Client: The target is acyl-coenzyme A thioesterase THEM4 from Bacillota: MTNDLEKEDANQWCFACGRLNPIGLKLQFTEENDTYIAKFTAGPEHQSYDGIVHGGIISTLLDEITTRYVYIKGVTVVTAKLEVRYRQPTPVGVELKVTGKITSQRGKMYELAGTVELPDGTVTAQAKTTAIVIDGGQS

The starting antibody Fv is: VH: QVQLVQSGAEVKKPGASVKVSCKASGYTFRFYNINWVRQAPGQGLEWMGEIYVYYGVTYYDEKFQGRVTMTRDTSISTAYMELSRLRSDDTAVYYCARLLVTSEPEGGYWGQGTTVTVSS VL: DIQMTQSPSFLSASVGDRVTITCRASQSVDDWLAWYQQKPEKAPKRLIYKASSLNSGVPSRFSGSGSGTEFTLTISSLQPEDFATYYCQQVEDDPYTFGQGTKLEIK

This is the structural model for those sequences.
């Protein structure tokens, strides 16, 4: 069962999670043990070098999985900093596990960590995200 | 059942080169980096470098730059480490490994090690 | 490069003892820290990954804790098969450096 809290929001054209974006990634999310999770299988349209997911697509996954996690808790944020470490190539055609978690909060700032994993748990990329609150009230 | 099986022990003279092989099985070889680690007798573990198997691109620890070459042959799922201009302090056990598995309980895959002895 | 400093370098203990080995990083490695056990003439065996997660088949008497720059491996009740050398390794940034090792011997 999906714990998707994104229903009826204004982000339906978001490149990462928007259901209406015809070229969007259409990510869907669950939460487990204070960790936000998406699964994603890239195709040829997402590649850079043959068979390898474009680094920009990887950074999109990491930005979304981290900042959206704050959003679903009722806090609207923008990404102030996204630092991505590309540890090894991410192949197309395999189901990736993209995870995000909140590592700290101080005032209007959230720090988050994200990873992209192959099915066997090998990390191909990770990120640290700094997100800044722009609207703290949602219910 | 990921396995990394290394070539047999080598005895070399100072100034020679050695090439250690690491044959992988039980996974899609080209998708995963291979790391090389050595251990001199009575000493700790020393990371030497890695190869991005898919691209053939390598990163070496500074102390091995100019002496080490890491390669692979994806057609036989085998990685190689060659160390040149050997000296007596290169006597060690050399391991290949996959190091970045963080959610698979079987992670931390290492070869059995290859003993290289450098003596006159 | 991130330097990993282990202490103690050598530890003598009895079966049944609780032992603690520490590892310090010269800069934050978050939780990208592994612990290995190595017996003579064998490849290292990973015990702990992500600072605190146990590898499959590792006895529950082993535990890891810490994040950032300070990490601890604990063996709650030492067994005869636990006498070995223990290493920490950070895998946050290359080179993926190891601690110097802790040799654990029976008293």
């Amino acid at each position: 069962m999906t714990n998707d809290l994104e229903k009826e929001d204004a982000n339906q054209w978001c490149f990462a999670c928007g259901r209406l974006n015809p070229i969007g990634l259409k990510l869907q999310f669950t939460e487990e043990n204070d960790t936000y999770i998406a699964k994603f299988t890239a195709g040829p349209e997402h590649q850079s070098y043959d068979g390898i997911v474009h680094g920009g697509i990887i950074s999109t996954l990491l930005d979304e999985i981290t900042t959206r996690y704050v959003y679903i808790k009722g806090v609207t944020v923008v990404t102030a900093k996204l630092e991505v470490r590309y540890r090894q190539p991410t192949p197309v055609g395999v189901e990736l596990k993209v995870t995000g978690k909140i590592t700290s909060q101080r005032g209007k700032m959230y720090e988050l960590a994200g990873t992209v994993e192959l099915p066997d748990g090998t990390v191909t990329a990770q990120a640290k995200t700094t997100a800044i609150v722009i609207d703290g009230g949602q219910s | 059942q990921v396995q990394l099986v290394q070539s047999g022990a080598e005895v070399k003279k100072p100034g020679a080169s050695v090439k250690v092989s690491c044959k992988a099985s039980g996974y899609t070889f080209r998708f995963y980096n291979i790391n090389w680690v050595r251990q001199a007798p009575g000493q700790g573990l020393e990371w030497m470098g890695e190869i991005y198997v898919y691209y053939g691109v390598t990163y070496y620890d500074e102390k091995f730059q100019g002496r080490v070459t890491m390669t692979r042959d994806t057609s036989i799922s085998t990685a190689y480490m060659e160390l040149s201009r050997l000296r007596s302090d290169d006597t060690a056990v050399y391991y290949c490994a996959r190091l970045l598995v963080t959610s698979e309980p079987e992670g931390g895959y290492w070869g059995q090690g290859t003993t290289v002895t450098v003596s006159s | 490069d991130i330097q990993m400093t282990q202490s103690p370098s050598f530890l003598s203990a009895s079966v049944g003892d609780r032992v603690t080995i520490t590892c310090r990083a010269s800069q934050s490695v978050d939780d990208w820290l592994a612990w290995y056990q190595q017996k003579p003439e064998k490849a290292p065996k990973r015990l702990i990954y992500k600072a605190s997660s146990l590898n499959s088949g590792v006895p529950s008497r082993f535990s890891g804790s810490g994040s950032g720059t300070e990490f601890t491996l604990t063996i709650s009740s030492l067994q005869p098969e636990d006498f070995a050398t223990y290493y920490c390794q950070q895998v946050e940034d290359d080179p993926y450096t190891f601690g110097q090792g802790t040799k654990l011997e029976i008293k």

Consultant: The structures and binding effects discussed here all come from computation rather than measurement.

Client: Numbering each chain sequentially, what does tryptophan in place of heavy-chain Tyr52 do?

Consultant: It is predicted to stabilize the complex and is carried forward. In CDR-H2, tyrosine lay against target Arg87 and hydrogen-bonded to its backbone. Tryptophan gives up that bond but spreads across target Tyr86, Arg87, Gln88 and Pro89, so the larger ring's coverage probably outweighs the loss.

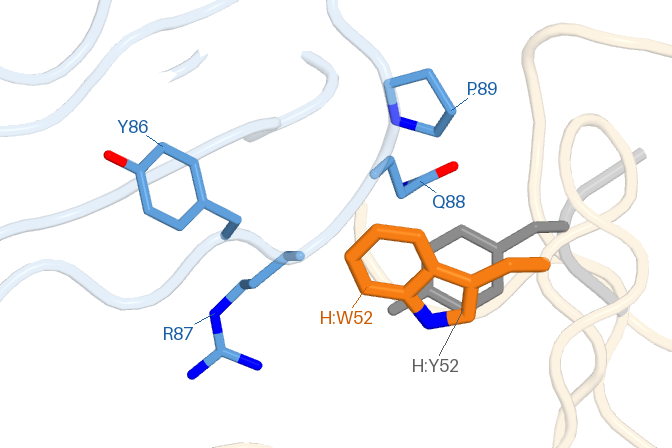
Tryptophan (orange) in place of heavy-chain Tyr52 (gray), with target Tyr86 through Pro89 in blue. Dashes in these pictures mark polar contacts in a single prediction; the description keeps to bonds found in a majority of the models.

Client: What about leucine in place of heavy-chain Val101?

Consultant: Predicted stability hardly changes, so valine stays. This CDR-H3 residue only grazes target Asp120, Gly121 and Thr122, and leucine merely brushes the last two, finding no use for its extra carbon.

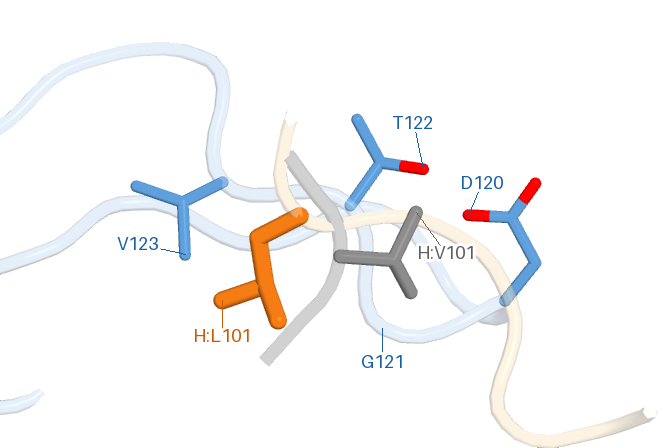
Leucine in place of heavy-chain Val101, with target Asp120 through Val123.

Client: And lysine in place of light-chain Trp32?

Consultant: That is computed to be strongly unfavorable, and tryptophan is retained. Its CDR-L1 ring rests on target Val123 and Gln126, whereas lysine keeps only Gln126. A flexible, charged side chain is probably poor cover for this partly nonpolar patch, and a new salt bridge from light-chain Glu92 to target Arg87 does not compensate.

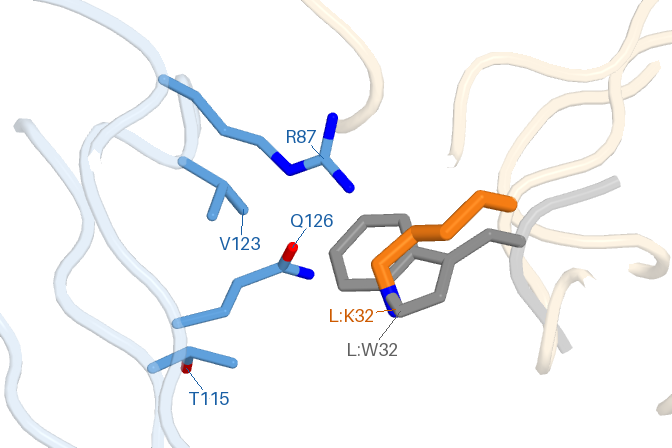
Lysine in place of light-chain Trp32, with target Arg87, Thr115, Val123 and Gln126.

Client: How does aspartate in place of light-chain Tyr96 fare?

Consultant: It is computed to be about neutral and is not kept. In CDR-L3, hydrogen bonds to target Arg85 and Arg87 become salt bridges, while several heavy-chain contacts rearrange. The cost of stripping water from aspartate may cancel the added attraction.

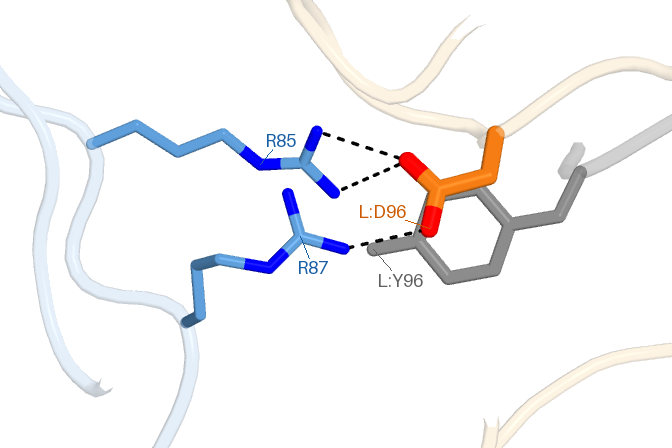
Aspartate in place of light-chain Tyr96, with target Arg85 and Arg87.

Client: What of glycine in place of heavy-chain Ser103, with arginine in place of light-chain Glu92?

Consultant: The pair is predicted to leave stability much the same, and neither is adopted. Glycine loses serine's hydrogen bond to the backbone of target Gly121. Arginine brings a like charge near target Lys128 but preserves the bonds to target Arg85 and Arg87, which use the binder's backbone. Heavy-chain Tyr55 gains contact with target Pro89, perhaps offsetting the costs.

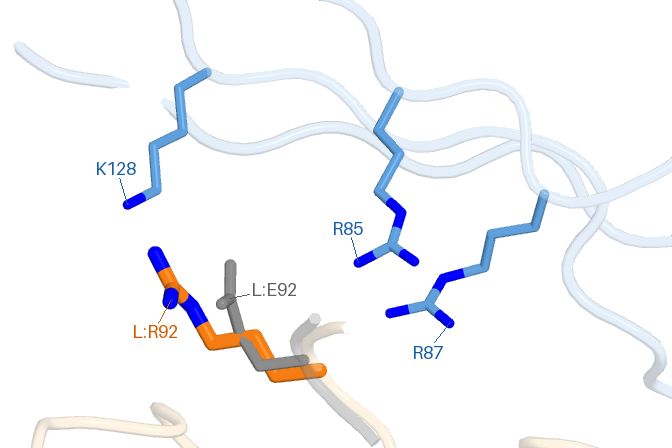
Arginine in place of light-chain Glu92, with target Arg85, Arg87 and Lys128.

Client: Suppose the heavy chain takes alanine in place of Leu99, threonine in place of Ser103 and serine in place of Glu104?

Consultant: Together they are computed to be favorable, giving the best design so far. Serine at 103 bonded to target Gly121; threonine pairs backbones with it and also touches and hydrogen-bonds to target Glu117. Glutamate at 104 skimmed the similarly charged target Asp120, whereas serine bonds to its backbone. Alanine at 99 makes little contact, but heavy-chain Val101 now pairs backbones with target Val123. CDR-H3 seems to sit more snugly, though no single replacement can take the credit.

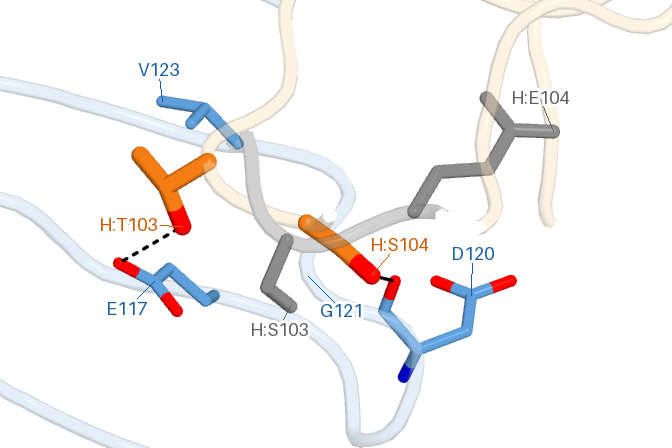
Threonine and serine in place of heavy-chain Ser103 and Glu104, with target Glu117, Asp120 and Gly121, and the earlier binder overlaid on the new pose.

Client: From there, what does asparagine in place of heavy-chain Val101 do?

Consultant: The computed effect is negligible, so valine remains. Asparagine trades valine's packing against target Arg87 and Val123, and its backbone bond to Val123, for hydrogen bonds with Arg87. Heavy-chain Thr102 and Thr103 pick up bonds to target Val123 while losing others, apparently an even exchange.

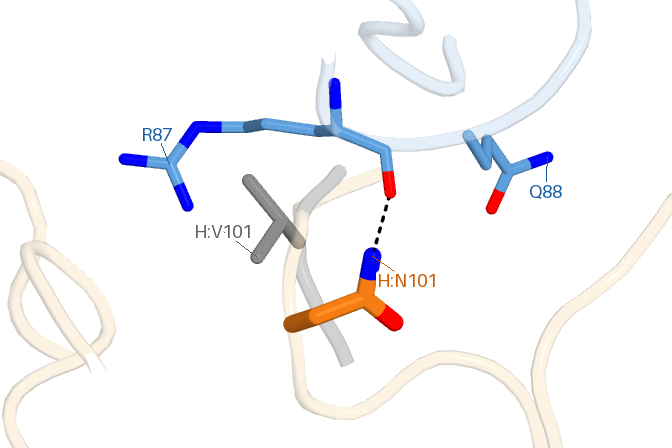
Asparagine in place of heavy-chain Val101, with target Arg87 and Gln88, and the earlier binder overlaid on the new pose.

Client: And phenylalanine in place of heavy-chain Tyr55, plus glutamate in place of light-chain Asp93?

Consultant: This design is predicted to be about as stable, and is set aside. Phenylalanine covers target Tyr49 and Pro89 as tyrosine did, suggesting the hydroxyl is dispensable. Glutamate loses aspartate's salt bridge to target Arg85, perhaps tolerably because light-chain Asp94 also pairs with it.

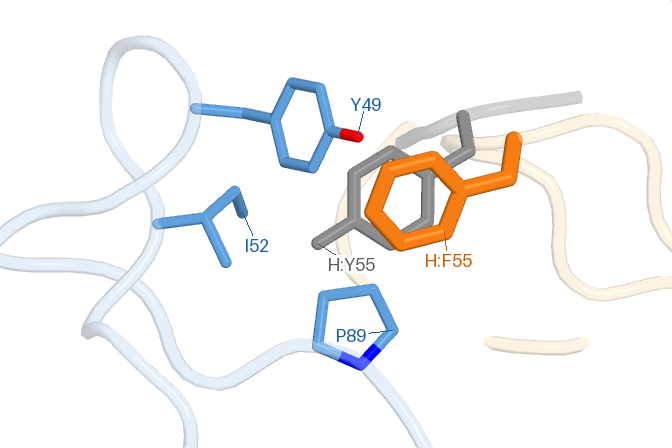
Phenylalanine in place of heavy-chain Tyr55, with target Tyr49, Ile52 and Pro89.

Client: What about isoleucine in place of both heavy-chain Phe31 and Arg98, with tryptophan in place of heavy-chain Val101?

Consultant: The combination is predicted to destabilize the complex and is dropped. Isoleucine at 31 preserves the contacts with target Gln88 and Pro91, but at 98 it forfeits the salt bridge to target Asp120. Tryptophan still lies against target Arg87 and Val123, though without valine's backbone pairing. The lost salt bridge is a plausible cause, but it is not isolated.

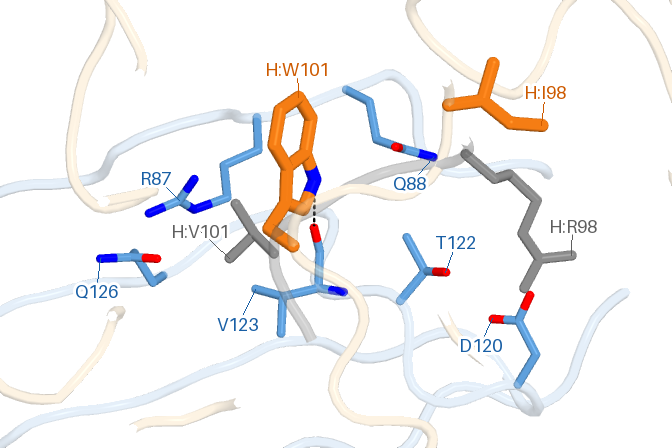
Tryptophan and isoleucine in place of heavy-chain Val101 and Arg98, with target Arg87, Asp120 and Val123.

Client: How do alanine in place of heavy-chain Thr58 and methionine in place of heavy-chain Val101 fare?

Consultant: They are predicted to stabilize the complex, and both join the best design so far. Neither residue at 58 makes lasting target contact. Methionine keeps valine's contacts with target Arg87 and Val123 and extends to target Gln126, which light-chain Trp32 relinquishes. That reach may explain the gain despite two lost backbone bonds elsewhere, although alanine could contribute indirectly.

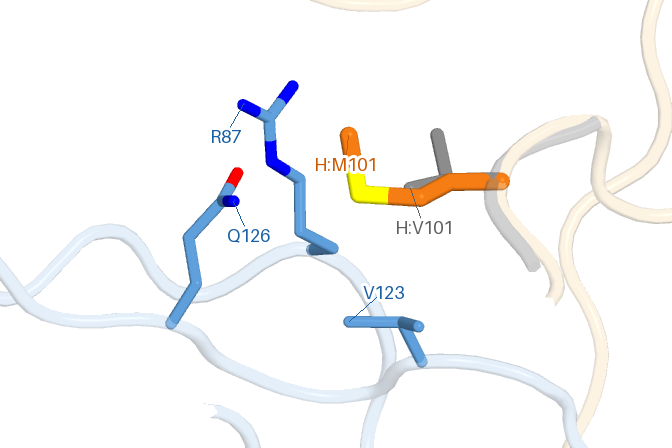
Methionine in place of heavy-chain Val101, with target Arg87, Val123 and Gln126.

Client: Then isoleucine in place of heavy-chain Met101?

Consultant: It is computed to be unfavorable, so methionine stays. The shorter, branched isoleucine holds target Arg87 and Val123 but misses Gln126. Light-chain Trp32 recovers that contact, while heavy-chain Asn33 loses target Gln88 and heavy-chain Trp52 loses target Tyr86. This single replacement supports the idea that methionine's long, flexible shape matters.

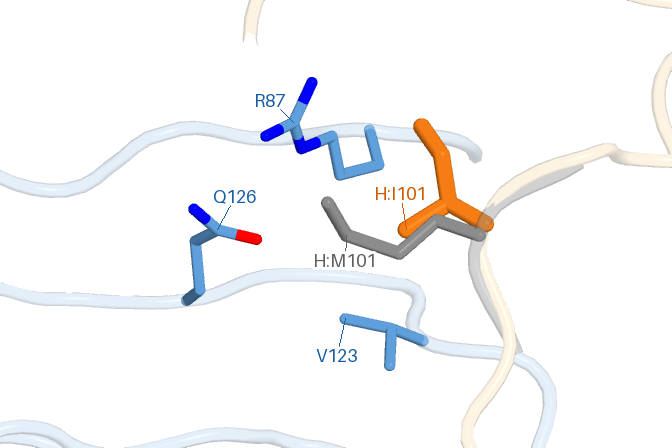
Isoleucine in place of heavy-chain Met101, with target Arg87, Val123 and Gln126.

Client: What if the heavy chain has histidine in place of Tyr32, tyrosine in place of Trp52 and valine in place of Met101?

Consultant: That set is predicted to destabilize the complex and is discarded. Tyrosine at 32, in CDR-H1, nestles against target Leu118, Asp120 and Thr122 and hydrogen-bonds to Asp120; histidine only skims them. The two reversions surrender packing with target Tyr86, Pro89 and Gln126. All three may contribute.

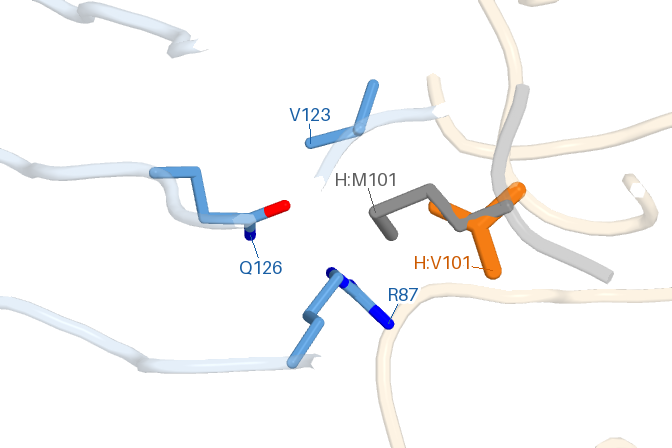
Valine in place of heavy-chain Met101, with target Arg87, Val123 and Gln126.

Client: And tyrosine in place of heavy-chain Phe31?

Consultant: No appreciable change is predicted, and phenylalanine remains. Either ring sits on target Pro91. A hydrogen bond from the binder's backbone to target Gln88 returns, without evident benefit.

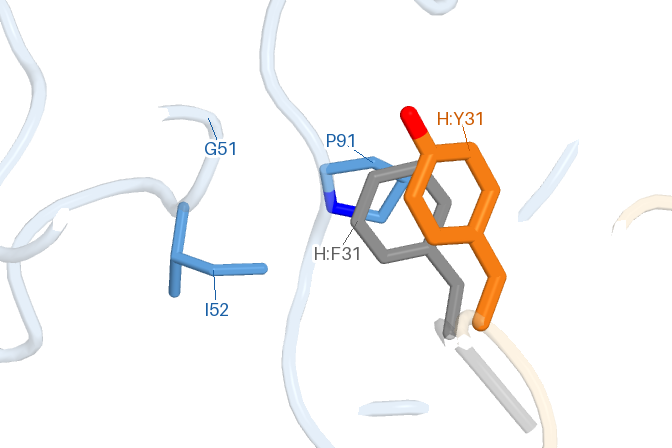
Tyrosine in place of heavy-chain Phe31, with target Gly51, Ile52 and Pro91.

Client: What about leucine in place of heavy-chain Met101, proline in place of heavy-chain Ser104 and histidine in place of light-chain Tyr96?

Consultant: These are computed to be strongly unfavorable, and none is kept. Leucine retains target Arg87 but loses Val123 and Gln126. Proline touches target Asp120 and Gly121 without serine's hydrogen bond, and heavy-chain Thr103 lets go of target Glu117. Histidine loses only faint contacts with target Arg85 and Arg87. A disturbed CDR-H3 fit seems likely, though the individual effects cannot be separated.

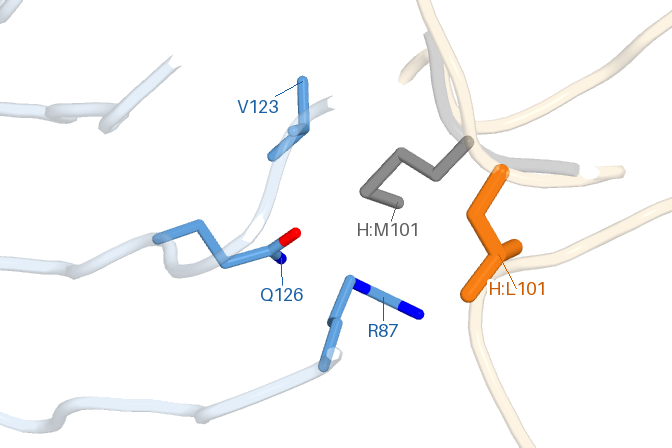
Leucine in place of heavy-chain Met101, with target Arg87, Val123 and Gln126.

Client: Which design comes out best overall?

Consultant: The one carrying heavy-chain Trp52, Ala58, Ala99, Met101, Thr103 and Ser104, with the light chain unchanged: VH: QVQLVQSGAEVKKPGASVKVSCKASGYTFRFYNINWVRQAPGQGLEWMGEIWVYYGVAYYDEKFQGRVTMTRDTSISTAYMELSRLRSDDTAVYYCARALMTTSPEGGYWGQGTTVTVSS VL: DIQMTQSPSFLSASVGDRVTITCRASQSVDDWLAWYQQKPEKAPKRLIYKASSLNSGVPSRFSGSGSGTEFTLTISSLQPEDFATYYCQQVEDDPYTFGQGTKLEIK

It is computed to be far more favorable than the start, with moderate confidence in the modelled interface.

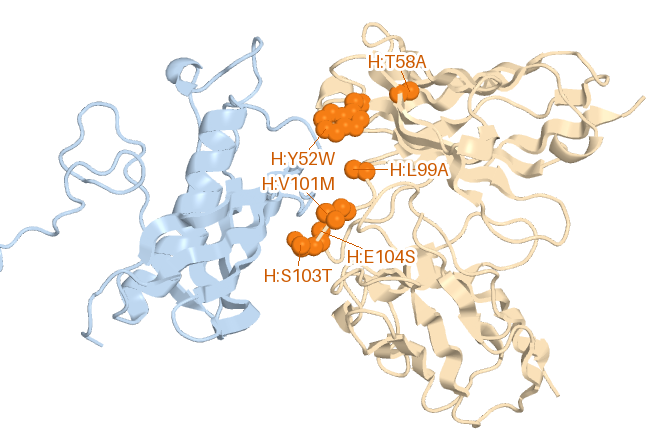
The whole final complex, with the target pale blue, the binder pale orange and the replaced side chains as orange spheres.

Client: So what does this target want from a binder?

Consultant: The predictions most clearly favor broad aromatic rings at two positions: heavy-chain Trp52 over target Tyr86 through Pro89, and light-chain Trp32 on target Val123. At heavy-chain 101 they favor a long, flexible methionine spanning target Arg87, Val123 and Gln126. Evidence from combined replacements supports small hydrogen-bonding side chains at heavy-chain 103 and 104, facing target Glu117, Asp120 and Gly121, and keeping heavy-chain Tyr32 and Arg98 beside target Asp120. Either phenylalanine or tyrosine appears acceptable at heavy-chain 31 and 55.

They argue against lysine at light-chain 32, isoleucine at heavy-chain 101 and, less certainly, proline at heavy-chain 104. Extra salt bridges to target Arg85 and Arg87 from light-chain 96 bring no predicted gain.